A minibinder against a PemK/MazF family toxin

The target was a PemK/MazF family toxin from a type II toxin-antitoxin system of Alphaproteobacteria, with the sequence: MTLEPKVGWLLNYSYLWADDHRRGDEEGIKNRPCALVTATRREGDRIVAIVVPVTHSPPADPTTAIEIPAVTKARLGLDAQRSWIICNEANVFAWPGPDLRAAAGRTPPSVWFGPLPPKLATAARQKLLGFARAGRLRQVPRTE

The starting design was a 63-residue minibinder: NRFRIDLAGIYVRTVDGLRRRRRRLLRRLGGRDRRRVRRLFFEIQDRVFNAFLIAAFEQEENQ

Modelled complex:
């Protein structure tokens, strides 16, 4: 295993939206930044990873998401358009999985954009947990 | 005294079992019944995932 998960980092991922999956789609439409919010080791070697998506689409309900500050986006090499981490749904997969993608413009090649600020990563994780506890979290299991 | 629980292993086995049961049931159904059963399985999978996530975060906090 040469690729270790970095919790709290953004990675490039072929994310599948919960609504699309429930409609019958099995693949994401495009690659997008996603935050790795946890990676839990299965006894005996396998890791279950959980990612949440970043989007330019403003959430209809602001409580479901956290906006990424412009300075953070610039530091990570992301575009200048406003972006939100959506925290009421997730994709779940065995790490590293077939849906990881190389992030554009990285030398050497990497799936990583870079770390979120610790306070932002903590806020996203806590919001995700809150939706889980409220029974309002949707998930999409990704097959290998 | 509490032993560390293999939460990821339990989650994977539970989800695999749910997928097998879903597959068996949906082969027999069509129309509205198929849509209802599919919706039910999505709801169950969400609950299983939510329980796994909560427990995993609790184990991380206790390390």
């Amino acid at each position: 295993m040469t690729l270790e998960p970095k919790v709290g980092w953004l990675l490039n991922y072929s994310y599948l939206w919960a609504d699309d999956h429930r409609r019958g789609d099995e693949e994401g439409i495009k690659n997008r930044p996603c935050a790795l919010v946890t990676a839990t080791r299965r006894e005996g070697d396998r890791i279950v990873a959980i990612v949440v998506p970043v989007t330019h689409s403003p959430p209809a309900d602001p409580t479901t998401a956290i906006e990424i500050p412009a300075v953070t986006k610039a530091r990570l090499g992301l575009d200048a358009q406003r972006s939100w981490i959506i925290c009421n749904e997730a994709n779940v997969f065995a790490w590293p999985g077939p849906d990881l993608r190389a992030a554009a413009g990285r030398t050497p090649p990497s799936v990583w954009f870079g770390p979120l600020p610790p306070k932002l990563a903590t806020a996203a994780r806590q919001k995700l947990l809150g939706f889980a506890r409220a029974g309002r979290l949707r998930q999409v299991p990704r097959t290998e | 005294n509490r032993f560390r629980i293999d939460l990821a292993g339990i989650y994977v086995r539970t989800v695999d079992g749910l997928r097998r049961r879903r597959r068996r049931l949906l082969r027999r159904l069509g129309g509205r019944d198929r849509r209802r059963v599919r919706r039910l399985f999505f709801e169950i999978q969400d609950r299983v995932f939510n329980a796994f996530l909560i427990a995993a975060f609790e184990q991380e906090e206790n390390q």

All structures and binding outcomes described here were predicted by computation, not measured.

The binder presented two helices to the target. Its loop residue D6, with A8, Y11 and V12 of helix 1, lay against target T40, R42, E43, V48 and V92. Helix 2 supplied most of the interface, laying F42, F49, F52, L53, I54 and F57 across the target surface, while its D46, E58 and E60 paired with target arginines. This design served as the current lead at the outset.

Trial 1. I54L appeared detrimental to predicted binding. On helix 2, I54 had rested against target L129, A132 and R133, whereas the leucine variant could not be placed with confidence. The two side chains are equal in size, so the position of the branch probably mattered to the fit.

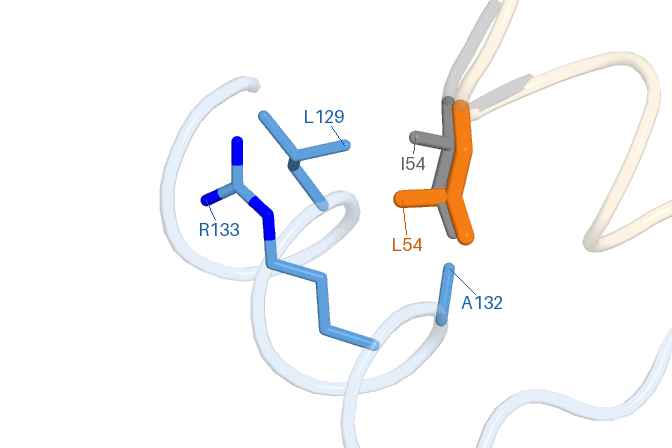
I54L beside target L129, A132 and R133, with the old side chain in gray, the new one in orange and target residues in blue. Throughout, dashed lines are the polar contacts of just the one model drawn; the discussion ignores those that don't recur across predictions.

Trial 2. The expected effect of D46M on affinity was strongly detrimental. D46 of helix 2 had formed a salt bridge with target R22, touched R138 and hydrogen-bonded to the backbone of Q139. Methionine gave no reliable binding arrangement, plausibly because it supplied neither the charge nor the polar group suited to this basic patch.

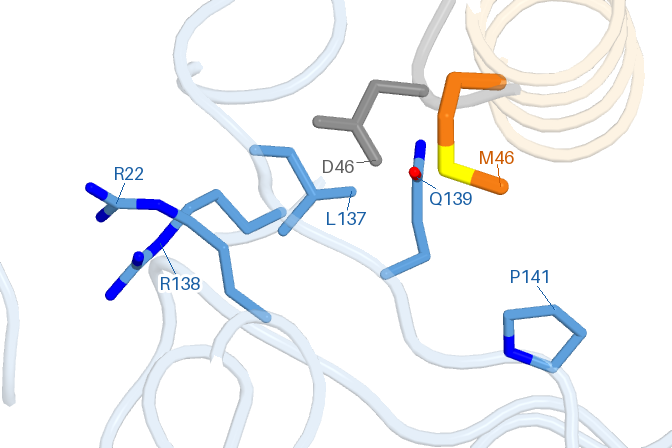
D46M with target R22, R138 and Q139.

Trial 3. D46N was likely a setback for modelled binding, and it left the binder's placement uncertain. Asparagine retains the size of aspartate and can hydrogen-bond, but cannot form the salt bridge to target R22. The milder penalty than with methionine suggested that both polarity and negative charge counted.

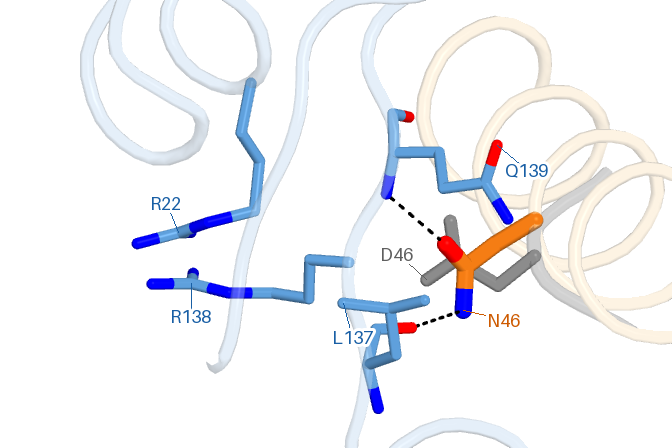
D46N with target R22, R138 and Q139.

Trial 4. In the model, N50L rendered the binder less sticky toward the target. N50, in the middle of helix 2, had touched target A132. Although leucine might seem a natural partner for alanine, no convincing complex emerged, hinting that the site preferred a polar side chain.

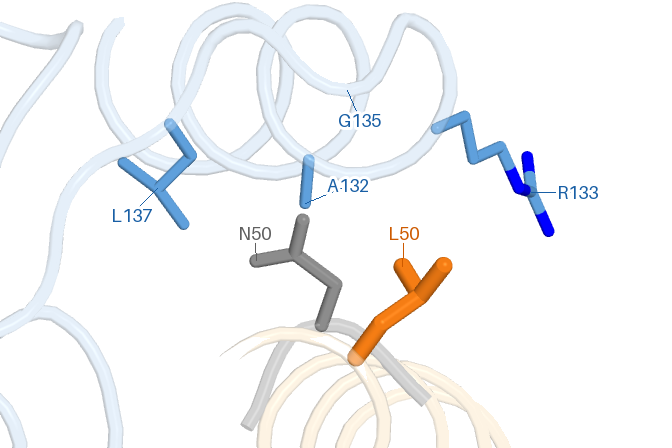
N50L with target A132, G135 and L137.

Trial 5. D6N appeared inconsequential for predicted binding and was not kept. The loop residue retained its hydrogen bond to the backbone of target E43, shed the like-charge pairing with that residue and shifted its packing to target R42. Binder Q45 also gained a backbone hydrogen bond with target Q139. Any repulsion between the two acids had apparently cost little.

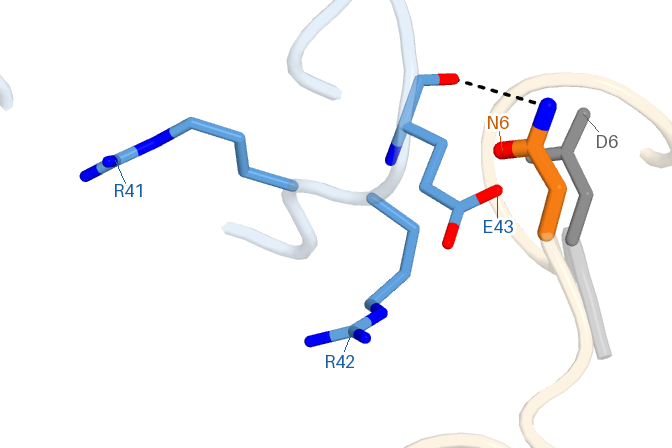
D6N with target R41, R42 and E43.

Trial 6. Essentially no effect on affinity was expected from E61Y, and the current lead stood. Near the end of helix 2, E61 had only grazed target Q126, and tyrosine found no consistent partner. The position probably lay too far out for a ring to help.

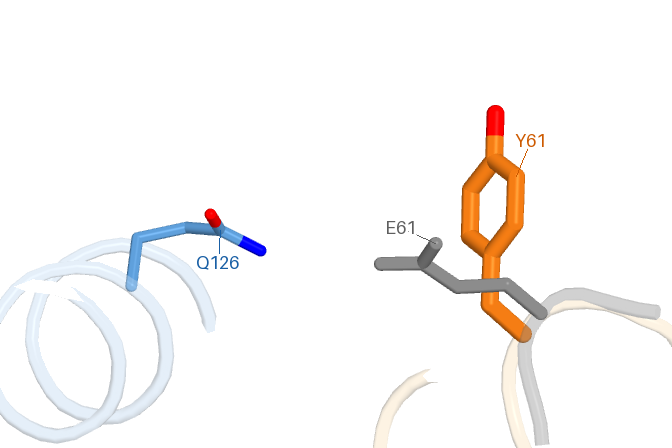
E61Y with target Q126.

Trial 7. F57Y was likely an improvement in computed binding, and the variant became the current lead. F57 of helix 2 had contacted target T38, R125 and L129. Tyrosine kept the latter two, while binder E60 lost its hydrogen bond to target T38. A hydroxyl may have suited these partly polar surroundings, but the contacts in this trial did not explain the gain.

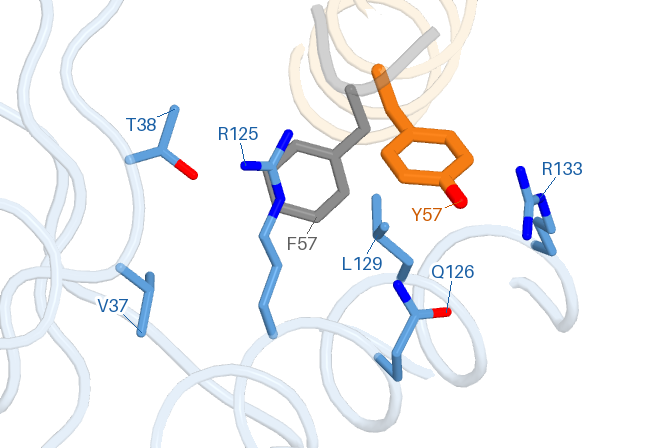
F57Y with target T38, R125 and L129.

Trial 8. N50I was predicted to make the binder less sticky than the current lead. Isoleucine kept the contact with target A132 and reached L137, and binder Q45 gained a backbone hydrogen bond with target Q139. However, binder V12 parted from target R42, and binder I54 from target A132. The added hydrophobic contact may have come at the expense of the binder's overall seating.

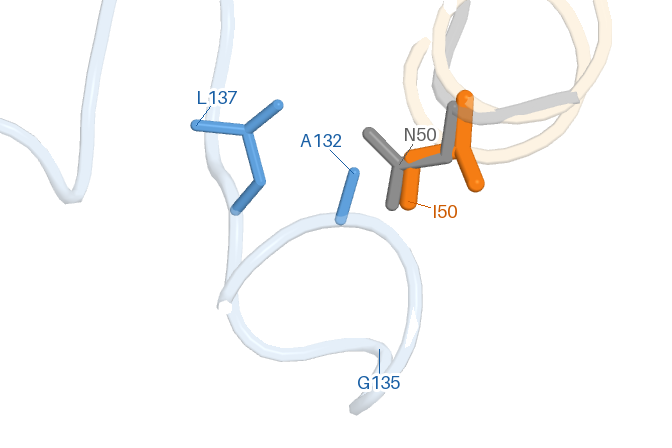
N50I with target A132, G135 and L137.

Trial 9. N50Q appeared highly beneficial to predicted binding and joined F57Y in the current lead. Where asparagine had met only target A132, glutamine also touched G135 and hydrogen-bonded to the backbone of L137. Its extra methylene presumably brought the amide within reach of this target loop, allowing a bond that leucine and isoleucine side chains cannot make.

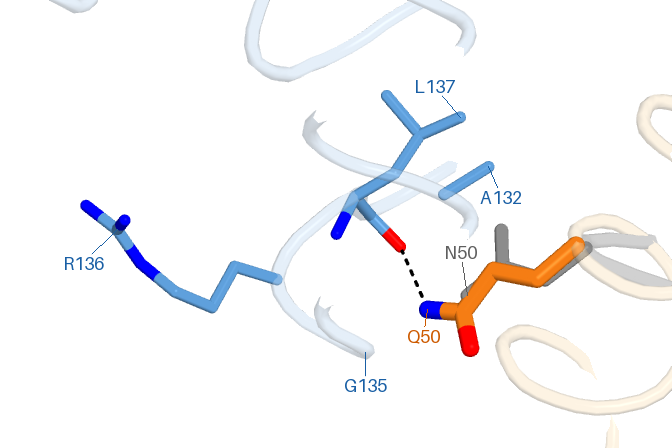
N50Q with target A132, G135 and L137.

Trial 10. The computed effect of F52R on affinity was severely detrimental. F52 of helix 2 had covered target T40 and V48, and with arginine the binder had no dependable placement. Likely causes were the loss of a nonpolar ring and the addition of positive charge to an arginine-rich neighborhood.

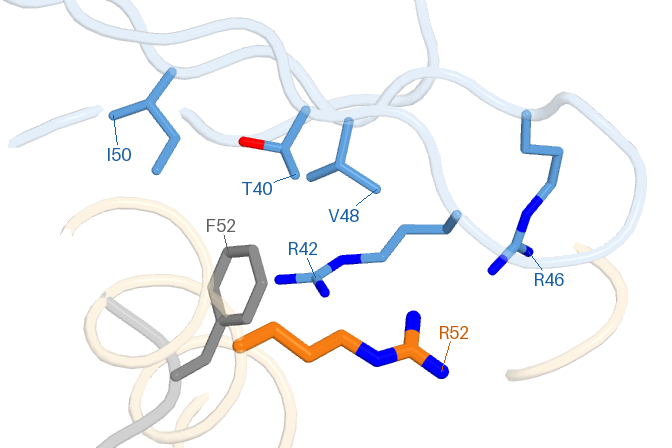
F52R with target T40, R42 and V48.

Trial 11. F49V was likely a major setback for modelled binding. From helix 2, F49 had reached target I50, A90, V92, L137 and Q139, a largely hydrophobic pocket. The valine variant gave no well-defined complex, probably because its short side chain could not fill that space.

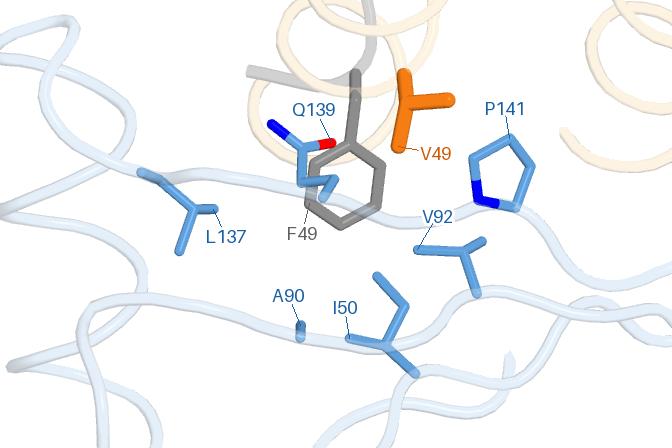
F49V with target I50, A90, V92, L137 and Q139.

Trial 12. As modelled, A56T left the binder about as sticky as before, and it was not adopted. A56 of helix 2 had scarcely reached target T40. Threonine packed against it, but binder F52 lost its own contact there, so one interaction seemed to replace another.

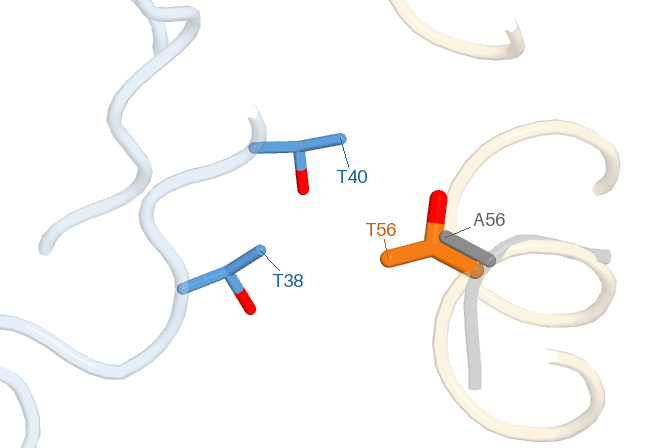
A56T with target T38 and T40.

Trial 13. F49H appeared very detrimental to predicted binding. The packing against target I50, A90, V92 and L137 gave way to an uncertain arrangement. Histidine is aromatic but smaller and more polar than phenylalanine. Together with the valine result, this suggested that the pocket needed both bulk and hydrophobicity.

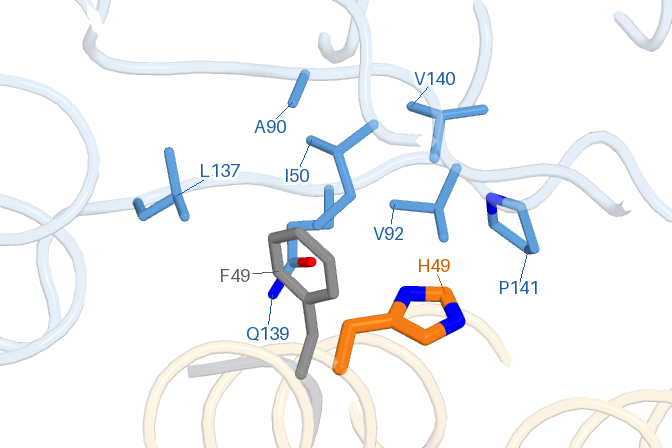
F49H with target I50, A90, V92, L137 and Q139.

Trial 14. The expected effect of E58P on affinity was sharply detrimental. E58 had formed a salt bridge with target R133, and the proline variant could not be positioned reliably. The substitution removed that charge and may also have distorted helix 2, since proline lacks a backbone amide hydrogen. The trial did not separate these effects.

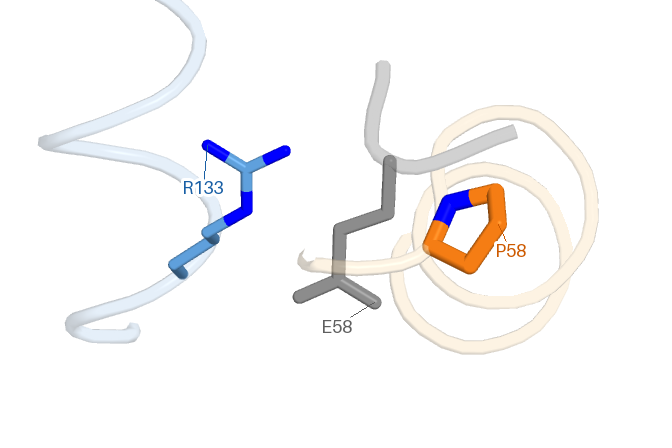
E58P with target R133.

Trial 15. Y11I was likely a large setback for computed binding. In the current lead, Y11 of helix 1 leaned on target V48, but with isoleucine no trustworthy complex was found. The shorter, branched side chain may have lacked the necessary reach, although this contact alone hardly explained so large a loss.

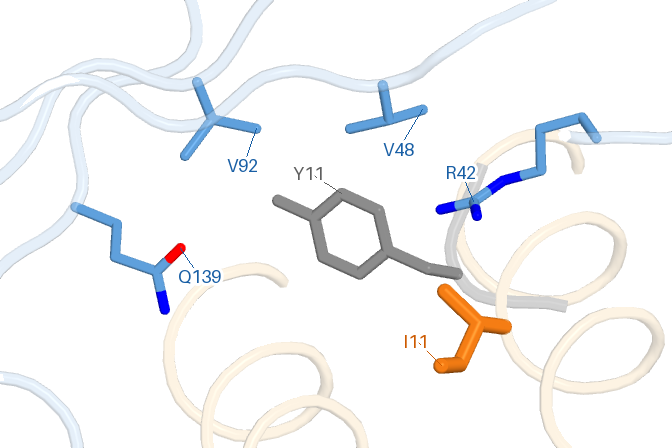
Y11I with target R42, V48 and V92.

Trial 16. A8G was predicted to render the binder far less sticky toward the target. A8 of helix 1 had nestled among target T40, R42 and V48, which glycine merely brushed. Binder Q50 gained packing against target L137, and binder R13 no longer lay near the like charge of target R42, but neither change compensated. The alanine methyl probably filled a small recess and helped to steady the helix.

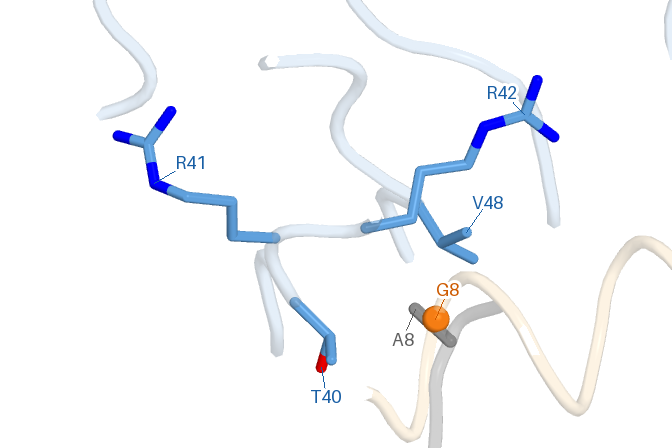
A8G with target T40, R41, R42 and V48.

The best design overall carried F57Y and N50Q, and was predicted to bind far better than the starting design: NRFRIDLAGIYVRTVDGLRRRRRRLLRRLGGRDRRRVRRLFFEIQDRVFQAFLIAAYEQEENQ

Its interface was modelled with confidence. In this complex, binder Y57 both packed against and hydrogen-bonded to target T38, which suggested a role for the hydroxyl that had not been evident in trial 7.

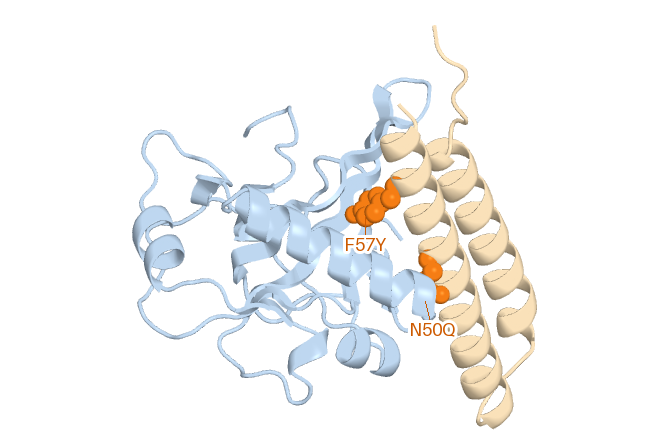
The final complex, with the target in pale blue, the binder in pale orange and the side chains from F57Y and N50Q as orange spheres.

Against this target, the predictions favored a hydrophobic helix face bordered by well-placed polar groups. On the binder, they called for a large nonpolar ring at 49 for the pocket around target I50 and V92, phenylalanine at 52, and isoleucine over leucine at 54. Glutamine at 50 reached the target backbone, tyrosine at 57 suited target T38, and acids at 46 and 58 matched target R22 and R133. Helix 1 did best with alanine at 8 and tyrosine at 11, while the substitutions tried at 6, 56 and 61 made little difference. The predictions disfavored shrinking the side chains at 8, 11 or 49, neutralizing 46, and placing branched hydrophobic residues at 50, arginine at 52 or proline at 58.